# Mutational analysis of a minibinder against an actinomycete flavin reductase

The target was a flavin reductase family protein from Actinomycetes, possibly a single domain of it. The binder was a 65-residue miniprotein.

Target sequence: MARFATGVTVLTAGDEHGHGMTANAFSSVSLDPPLVLCCVARAARMHEVITSAQSFAVSILAADQQEVARYFADWRRPRGRAQFDAVEWLRGPRTGAPLLAGSLAWLECELSTVYSGGDHSIFLGEVLSSSTGSDPDALLFFGGGFHQVAC

Starting binder sequence: GRYRAEFDIAEEDGEYYLIRVTIYRPGGDRPLRAAHLNVPLPTPEQQEEMAEAVAEVLIEILEAQ

The predicted pose of the binder on its target:
């Protein structure tokens, strides 16, 4: 059994021609100002897309979204606009990035600072907006201190 | 520095993950700030580099307060 069961997220950046990537390297690090960080390999497509867009969004997945998590972790998934044809999504009003429908919560972030961590970069983002889903069960564990997981 | 950082690394099925970085005052036992992550760390060099980088981010946030 995993010692560190956490919630699963999908990072998205750019617009519907951008990119989505399943990520567990995400943490809330400040409430005021509201800051989050995510760690992205420099070789990953997402690194280029976040750098170009200077923003990113986070979809915190619900328990029934395992297939969504697998899809955005699959290196064979389509690139560009076709990547998002396989899921339902809404355009994030602050960032333009896709927000995945059915998620427990969404964050839209402006890129604040980029730090070097070897072959990864740490993207520090300031949260521009956050929202919660209208219908998902609150049964998921997700990182940080957003919600009690033992609902 | 003026802070002490602790790193927690987990192993599952032969793979390693940085799961937490916590910052304390020197000699203190109360966490000042923490990041809860799930970063895959395929090499020892990456483990050290990533953990130190996250610690620097947290310290910078603390010092800006």

The site comprised the target's segment from Asn24 to Val29, neighboring strands bearing Leu35, Cys39, Tyr115 and Ile122, the turn at Gly118 and Asp119, and Phe4 near the N-terminus. All structures and binding effects described here came from computation, not from measurement.

Each step applied a set of mutations to the current lead, initially the starting binder. Mutations were discarded unless they are described as carried forward.

## Step 1: A10P, A35L, E60L

Binder Ala10 had no steady target contact, Ala35 grazed target Ser27 and Val29, and Glu60 packed against and hydrogen-bonded to target Tyr115. The changes seemed to hurt predicted binding severely. No reliable pose emerged. Proline may have disrupted the first strand, and leucine at 60 could not supply the hydrogen bond.

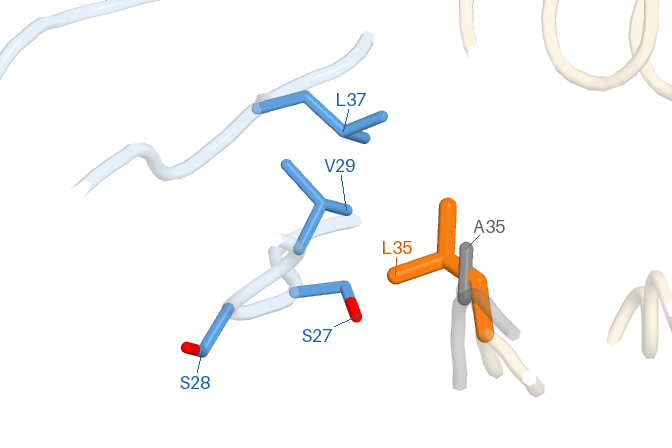
A35L near target Ser27 and Val29, with the variant overlaid on the earlier pose (old side chain gray, new one orange, target residues blue). Throughout, dashed lines are the polar contacts of just the one model drawn; the text counts only contacts that most of the models share.

## Step 2: A35V, M50L, E60D

Binder Ala35 lay at the edge of target Ser27 and Val29. On the helix, Met50 packed on target Cys39, His120 and Ile122, and Glu60 bonded to target Tyr115. After these mutations, the binder was predicted to hold the target much more tightly than the current lead did, and all three were carried forward.

Val35 still made only light contact, Leu50 packed on target Ile122 alone, and Asp60 kept the hydrogen bond. Binder Leu37 gained target Leu37 and binder Glu56 gained target Tyr115, while binder His36 lost its backbone bond to target Ser27 and binder Asn38 its packing on target Asn24. Less flexible side chains may have seated the helix better, and valine suits a strand, but no single mutation could be credited.

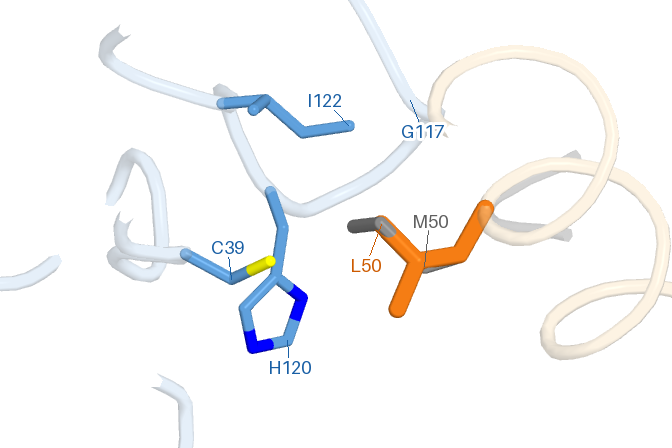
M50L beside target Cys39, His120 and Ile122.

## Step 3: E12L, Q46L, L50E

Binder Glu12 hydrogen-bonded to the backbone of target Ala2, Gln46 bonded to target Asp119, and Leu50 packed on target Ile122. There was reason to expect far weaker binding from this set. Both hydrogen bonds disappeared, although Leu46 packed on target Gly118 and Asp119. Glu50 left Ile122 for target Gly117 and His120, suggesting that a carboxylate suited the hydrophobic patch poorly.

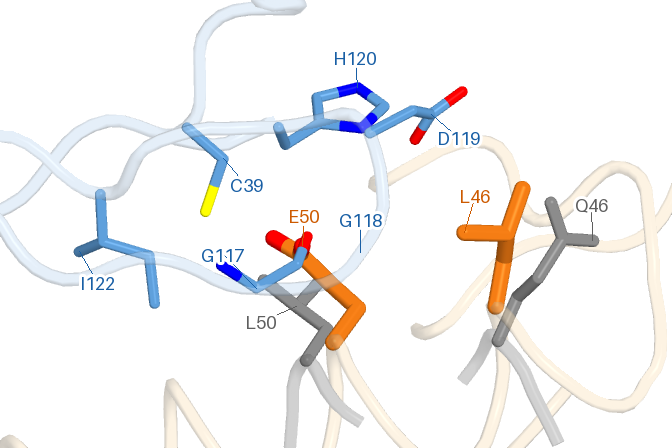
L50E and Q46L near target Gly118, Asp119, His120 and Ile122.

## Step 4: L50F, A53G, L58K

Along the binder helix, Leu50 rested on target Ile122, Ala53 skimmed target Tyr115 to Gly117, and Leu58 packed on target Val29. Applied together, the mutations were predicted to be highly detrimental to binding. The complex could not be modelled with confidence. Phenylalanine may have been too bulky, glycine tends to destabilize helices, and lysine put a charge at a nonpolar contact.

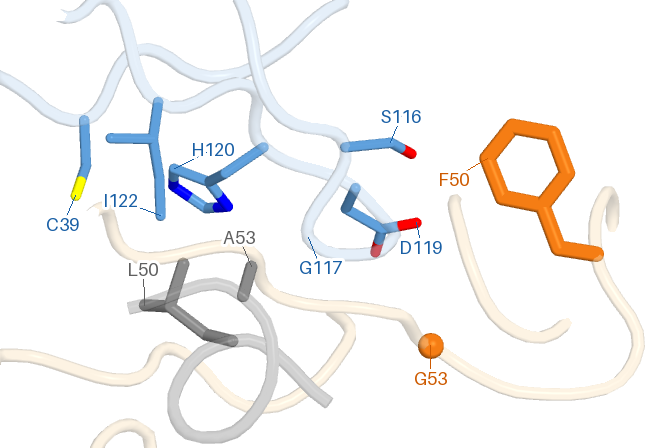
L50F and A53G near target Cys39, Gly117 and Ile122, with the variant overlaid on the earlier pose.

## Step 5: V39M, E49H, A53Y

Binder Val39 packed on target Ala25 and His120, Glu49 lay on target Gly117 and Gly118, and Ala53 faced the adjoining strand. According to the prediction, the variant would bind far more weakly than the current lead. Its placement was uncertain. The helix ran close to the target backbone here, probably leaving little room for tyrosine.

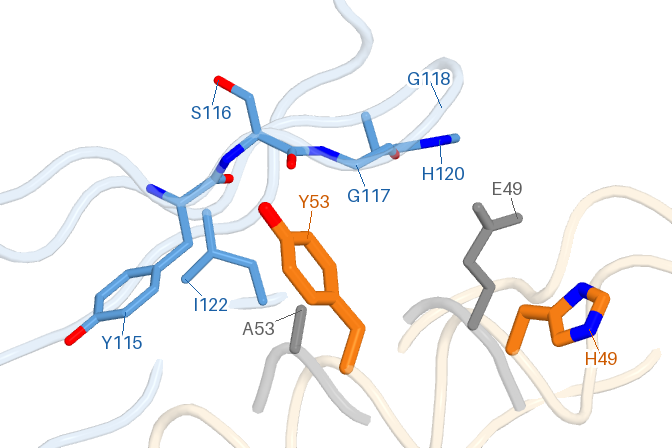
A53Y and E49H near target Tyr115, Gly117 and Gly118.

## Step 6: L41Y, L50E, E56Q

Binder Leu41 grazed target His120, while Leu50 and Glu56 packed on target Ile122 and Tyr115, respectively. Per the model, the mutations probably lowered affinity sharply. Tyr41 packed on His120, but Gln56 drew away from Tyr115, and binder Gln46 lost its bond to target Asp119. Glu50 stayed on Ile122, where partly burying its charge was likely costly.

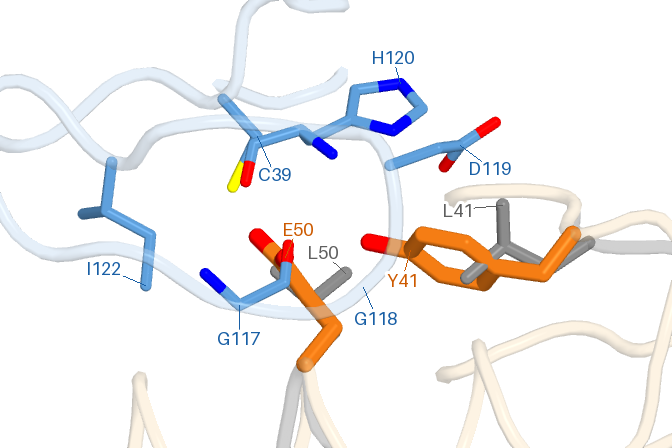
L50E and L41Y near target His120 and Ile122.

## Step 7: R33S, L37A, L50E

Binder Arg33 hydrogen-bonded to the backbone of target Val29, binder Leu37 packed on target Ala25 and Leu37, and Leu50 met target Ile122. These changes appeared very damaging to computed binding. No dependable pose was found. Serine was probably too short for the bond, and the other mutations removed nonpolar surface from the middle of the interface.

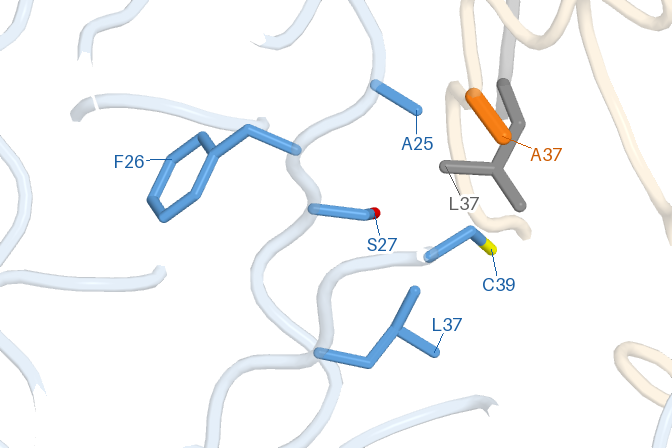
L37A near target Ala25, Phe26 and Leu37.

## Step 8: E12N, R33E, V35L

Binder Glu12 and Arg33 bonded to the target backbone at Ala2 and Val29, respectively, and Val35 brushed target Ser27 and Val29. Once mutated, the binder was expected to grip much more loosely than the current lead. Its position was unresolved. Glutamate cannot donate a hydrogen bond as arginine does, and leucine at 35, also present in step 1, may have crowded the strand.

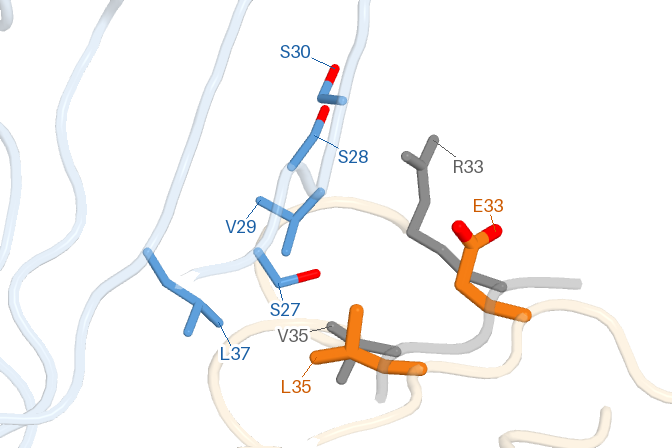
V35L and R33E near target Ser27, Ser28 and Val29.

## Step 9: N38H, L50Y, E56W

Binder Asn38 lightly touched target Thr6, Asn24 and their neighbors, Leu50 packed on target Ile122, and Glu56 on target Tyr115. The calculation gave reason to expect much weaker binding. It yielded no trustworthy complex. As in step 4, an aromatic ring at 50 may have pushed the helix away, although the other enlarged side chains could have contributed.

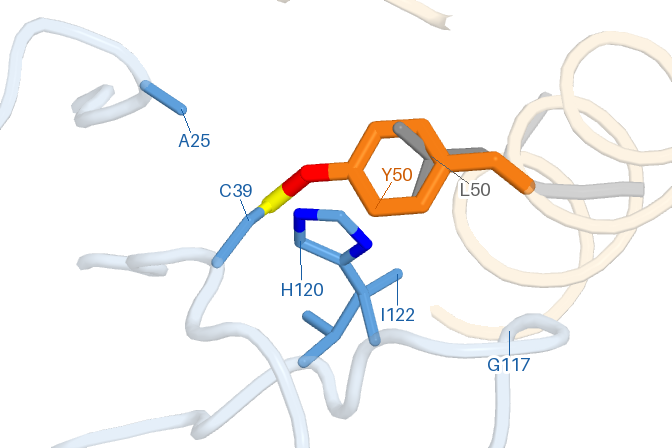
L50Y near target Cys39, His120 and Ile122.

## Step 10: I19A, H36L, L37Y

Binder Ile19 had no steady target contact, His36 packed on target Phe4, and binder Leu37 on target Ala25 and Leu37. In this binder, the set was predicted to be strongly unfavorable for binding. No convincing pose resulted. Tyrosine may have overfilled the space at Ala25, and alanine at 19 could have loosened the binder's own packing.

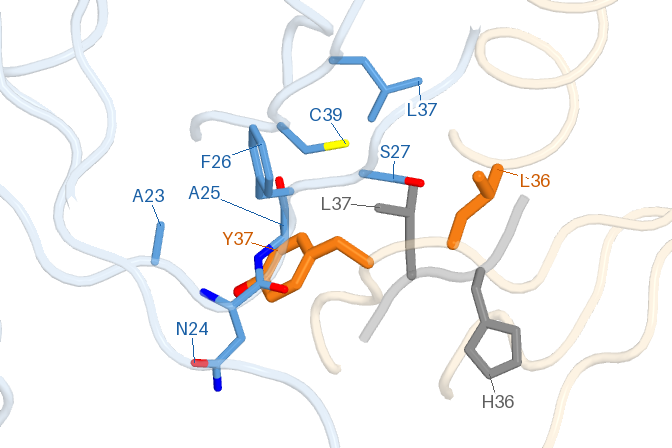
L37Y and H36L near target Ala25, Phe26 and Leu37, with the variant overlaid on the earlier pose.

## Step 11: H36Y, L37M, D60V

Binder His36 contacted target Phe4, binder Leu37 contacted target Ala25 and Leu37, and Asp60 bonded to target Tyr115. The modelled variant would presumably bind far less well than the current lead.

The pose shifted, bringing binder Glu12 against target Phe142 to Gly144. Tyr36 only grazed Phe4, Met37 kept just Ala25, and both Val60 and binder Glu56 lost hold of Tyr115. As in step 1, a nonpolar residue at 60 may have released this end of the helix.

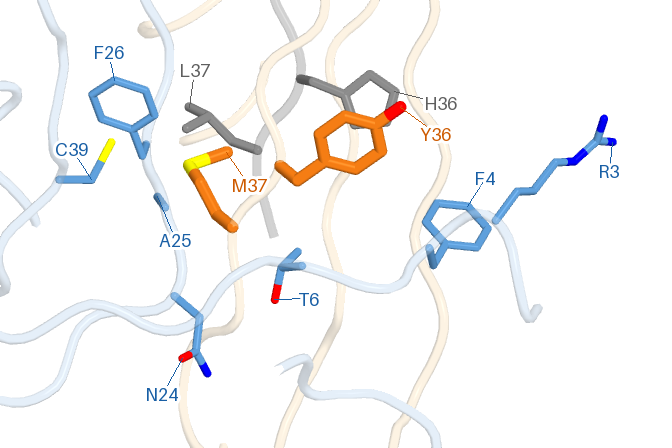
L37M and H36Y near target Phe4, Asn24 and Ala25.

## Step 12: E49R, A53I, E56S

Binder Glu49 lay on target Gly117 and Gly118, Ala53 skimmed the adjoining strand, and Glu56 packed on target Tyr115. The model indicated a probable steep drop in affinity. It could not place the binder reliably. Together with steps 4 and 5, this suggested that alanine at 53 balanced helix stability against limited space, though that position was never changed alone.

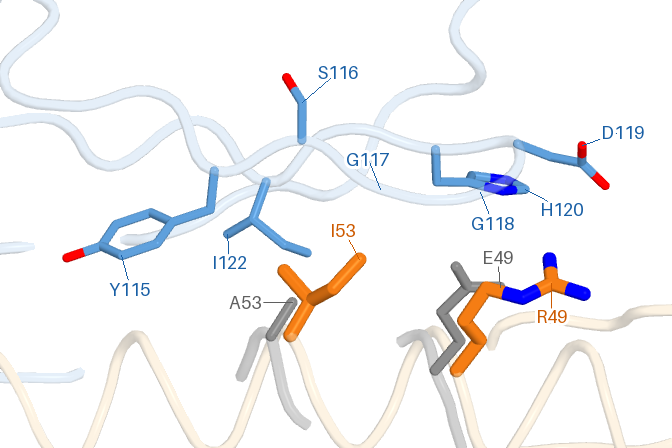
A53I and E49R near target Tyr115, Gly117 and Gly118.

## Step 13: I19L, L50I, L58R

Binder Ile19 made no lasting target contact, whereas Leu50 and Leu58 packed on target Ile122 and Val29, respectively. The changes seemed to harm modelled binding greatly. The pose was again uncertain. Arginine, like lysine in step 4, charged a nonpolar contact, and beta-branched isoleucine may have fitted the helix less well than leucine.

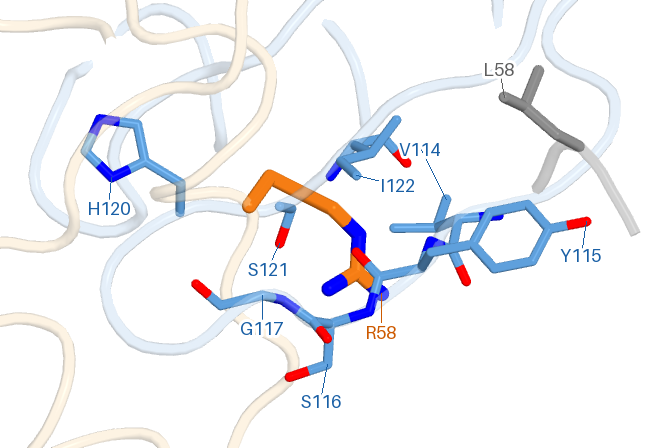
L58R with target Tyr115, His120 and Ile122, with the variant overlaid on the earlier pose.

## Step 14: I9F, E15L, I19L

Binder Ile9, Glu15 and Ile19 lay in the first two strands, none in steady contact with the target. With these mutations, the binder was predicted to hold on more tightly than the current lead, and all three were carried forward.

Leu19 packed on target Phe4, while Phe9 and Leu15 stayed off the target. Binder Val35 gained target Ser27 and binder Leu50 gained target Cys39. Binder Leu37 lost target Leu37, and binder Gln46 traded a hydrogen bond to target Asp119 for packing. Covering Phe4 plausibly helped, as might changes within the binder's fold. The result also suggested that I19L had not caused the loss in step 13.

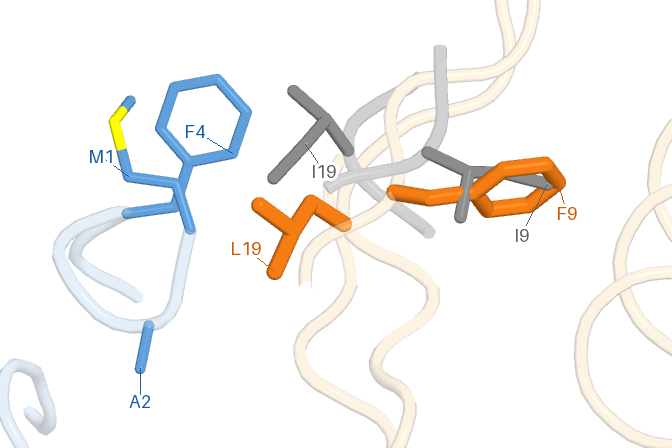
I19L and I9F with target Met1, Ala2 and Phe4.

## Step 15: E12D, L19A, R33Q

Binder Glu12 grazed target Ala2, Leu19 packed on target Phe4, and Arg33 bonded to the backbone of target Val29. There were grounds to expect much weaker binding. Yet Ala19 still met Phe4, Gln33 kept the bond, and Asp12 brushed target Arg3. The contacts did not explain the loss, although alanine would bury less of the Phe4 ring.

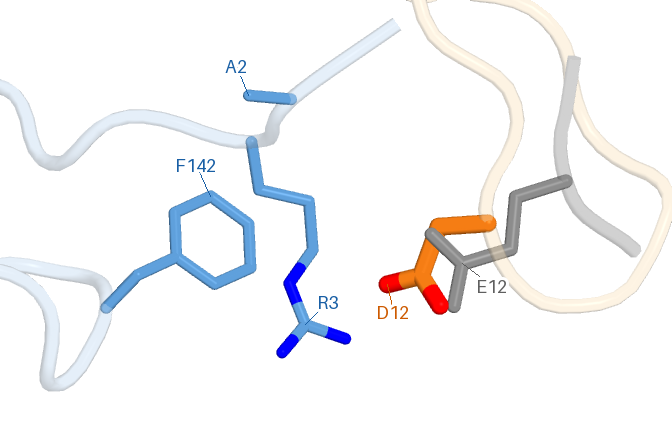
E12D near target Ala2, Arg3 and Phe142.

## Step 16: I23V, Q46L, I61V

Binder Ile23 had no steady target contact. Gln46 packed on target Gly118 and Asp119 and bonded to the latter's backbone, and Ile61 packed on target Val29 and Leu35. Applied to this binder, the mutations were predicted to benefit binding, and all three were carried forward.

Val23 remained off the target, and Leu46 and Val61 kept their predecessors' packing partners. The hydrogen bond at 46 was therefore apparently dispensable, making Q46L a less likely cause of the loss in step 3. Leucine's helix preference may have helped, but the contacts offered no clear explanation.

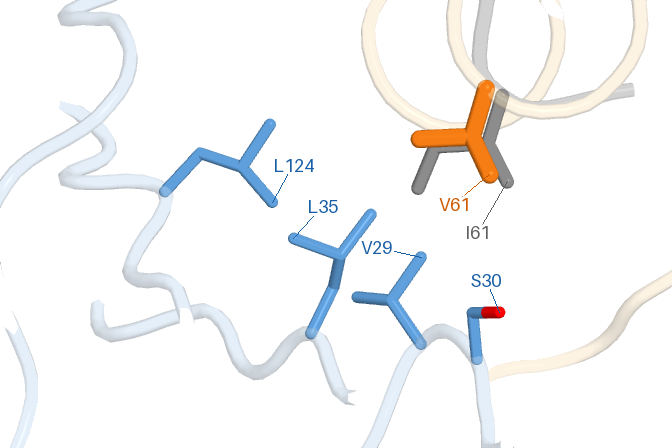
I61V beside target Val29 and Leu35.

## Step 17: N38W, L46Y, V61H

Binder Asn38 packed on target Thr6, Leu46 on target Gly118 and Asp119, and Val61 on target Val29 and Leu35. The variant was expected to bind far more weakly than the current lead.

Trp38 added target Asn24, Phe141 and a backbone bond to Ala25, Tyr46 kept the same partners, and His61 reached target Leu124. However, binder Leu19, Val39 and Leu50 lost target Phe4, Ala25 and Cys39, respectively. The larger rings probably made contacts at the expense of existing packing, and histidine brought polarity to a hydrophobic patch.

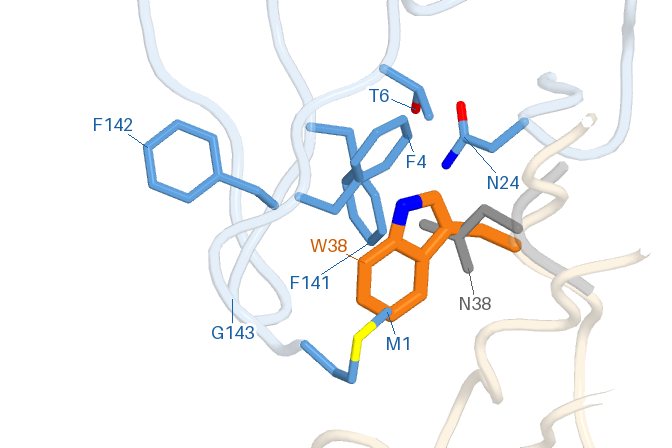
N38W near target Thr6, Asn24 and Phe141.

## Step 18: V23I, H36S, L37V

Binder Val23 lay off the target, His36 packed on target Phe4, and binder Leu37 on target Ala25. Per the model, affinity was probably about unchanged, and the current lead was retained. Ile23 made no steady contact, Ser36 only brushed target Phe26 and Ser27, Val37 kept Ala25, and binder Val39 gained target Cys39. The histidine thus appeared replaceable, and a smaller branched side chain seemed sufficient at 37.

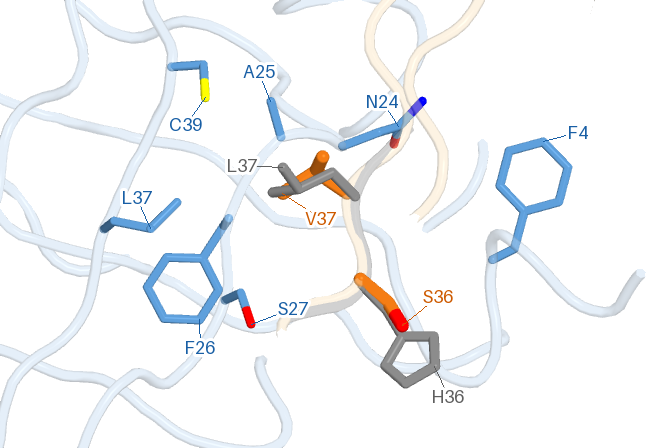
L37V and H36S near target Phe4, Ala25 and Phe26.

## Step 19: E12K, P40R, V61I

Binder Glu12 grazed target Met1 and Ala2, Pro40 had no steady target contact, and Val61 packed on target Val29 and Leu35. The changes seemed to hurt predicted binding badly.

Lys12 packed on target Phe4, Arg40 bonded to target Asn24 and packed on Phe141, and Ile61 moved to target Pro33. Binder Leu19 and His36 both lost Phe4, and binder Asn38 lost target Thr6. Since earlier leads had accommodated Ile61, the long cationic side chains were the likelier source of disruption.

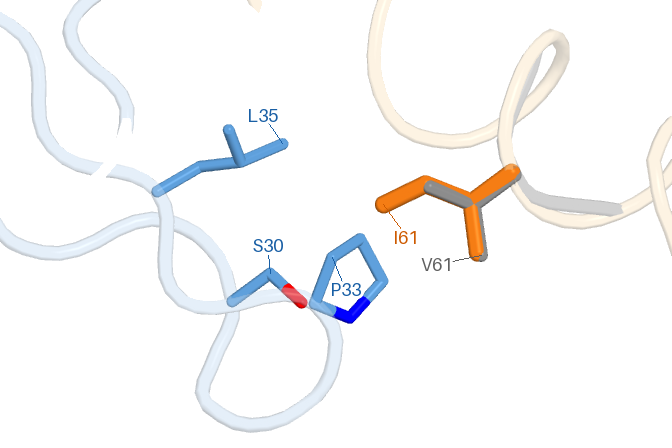
V61I near target Ser30, Pro33 and Leu35, with the old binder overlaid on the new pose.

## The resulting design

The best design came from step 16 and carried I9F, E15L, I19L, I23V, A35V, Q46L, M50L, E60D and I61V. It was predicted to bind far better than the starting binder, with a confidently modelled interface.

Final binder sequence: GRYRAEFDFAEEDGLYYLLRVTVYRPGGDRPLRAVHLNVPLPTPELQEELAEAVAEVLIDVLEAQ

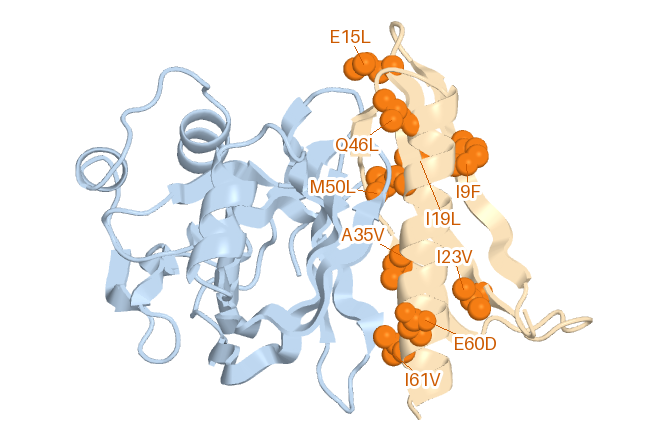
The whole final complex, with the target in pale blue, the binder in pale orange and side chains differing from the start as orange spheres.

## What the predictions favored

Because mutations came in groups, these preferences were inferred. The predictions favored a compact aliphatic helix face: binder Leu50, Val54 and Val57 over target Ile122, and binder Leu58 and Val61 over target Val29, with Val61 also reaching target Leu35. Alanine suited the narrow gap at binder position 53, and leucine at 46 served against target Gly118 and Asp119.

Outside the helix, they favored branched nonpolar side chains at binder positions 37 and 39 against target Ala25, valine at 35 against target Ser27, and leucine at 19 over target Phe4. The favored polar contacts lay at the margins, where binder Arg33 bonded to the backbone of target Val29 and binder Asp60, supported by Glu56, engaged target Tyr115.

The predictions disfavored variants with a charge at binder positions 50 or 58, an aromatic ring at 37, 38, 50 or 53, leucine at 35, alanine at 19, or a nonpolar residue at 60. New peripheral contacts did not appear to compensate for disturbing the established hydrophobic packing.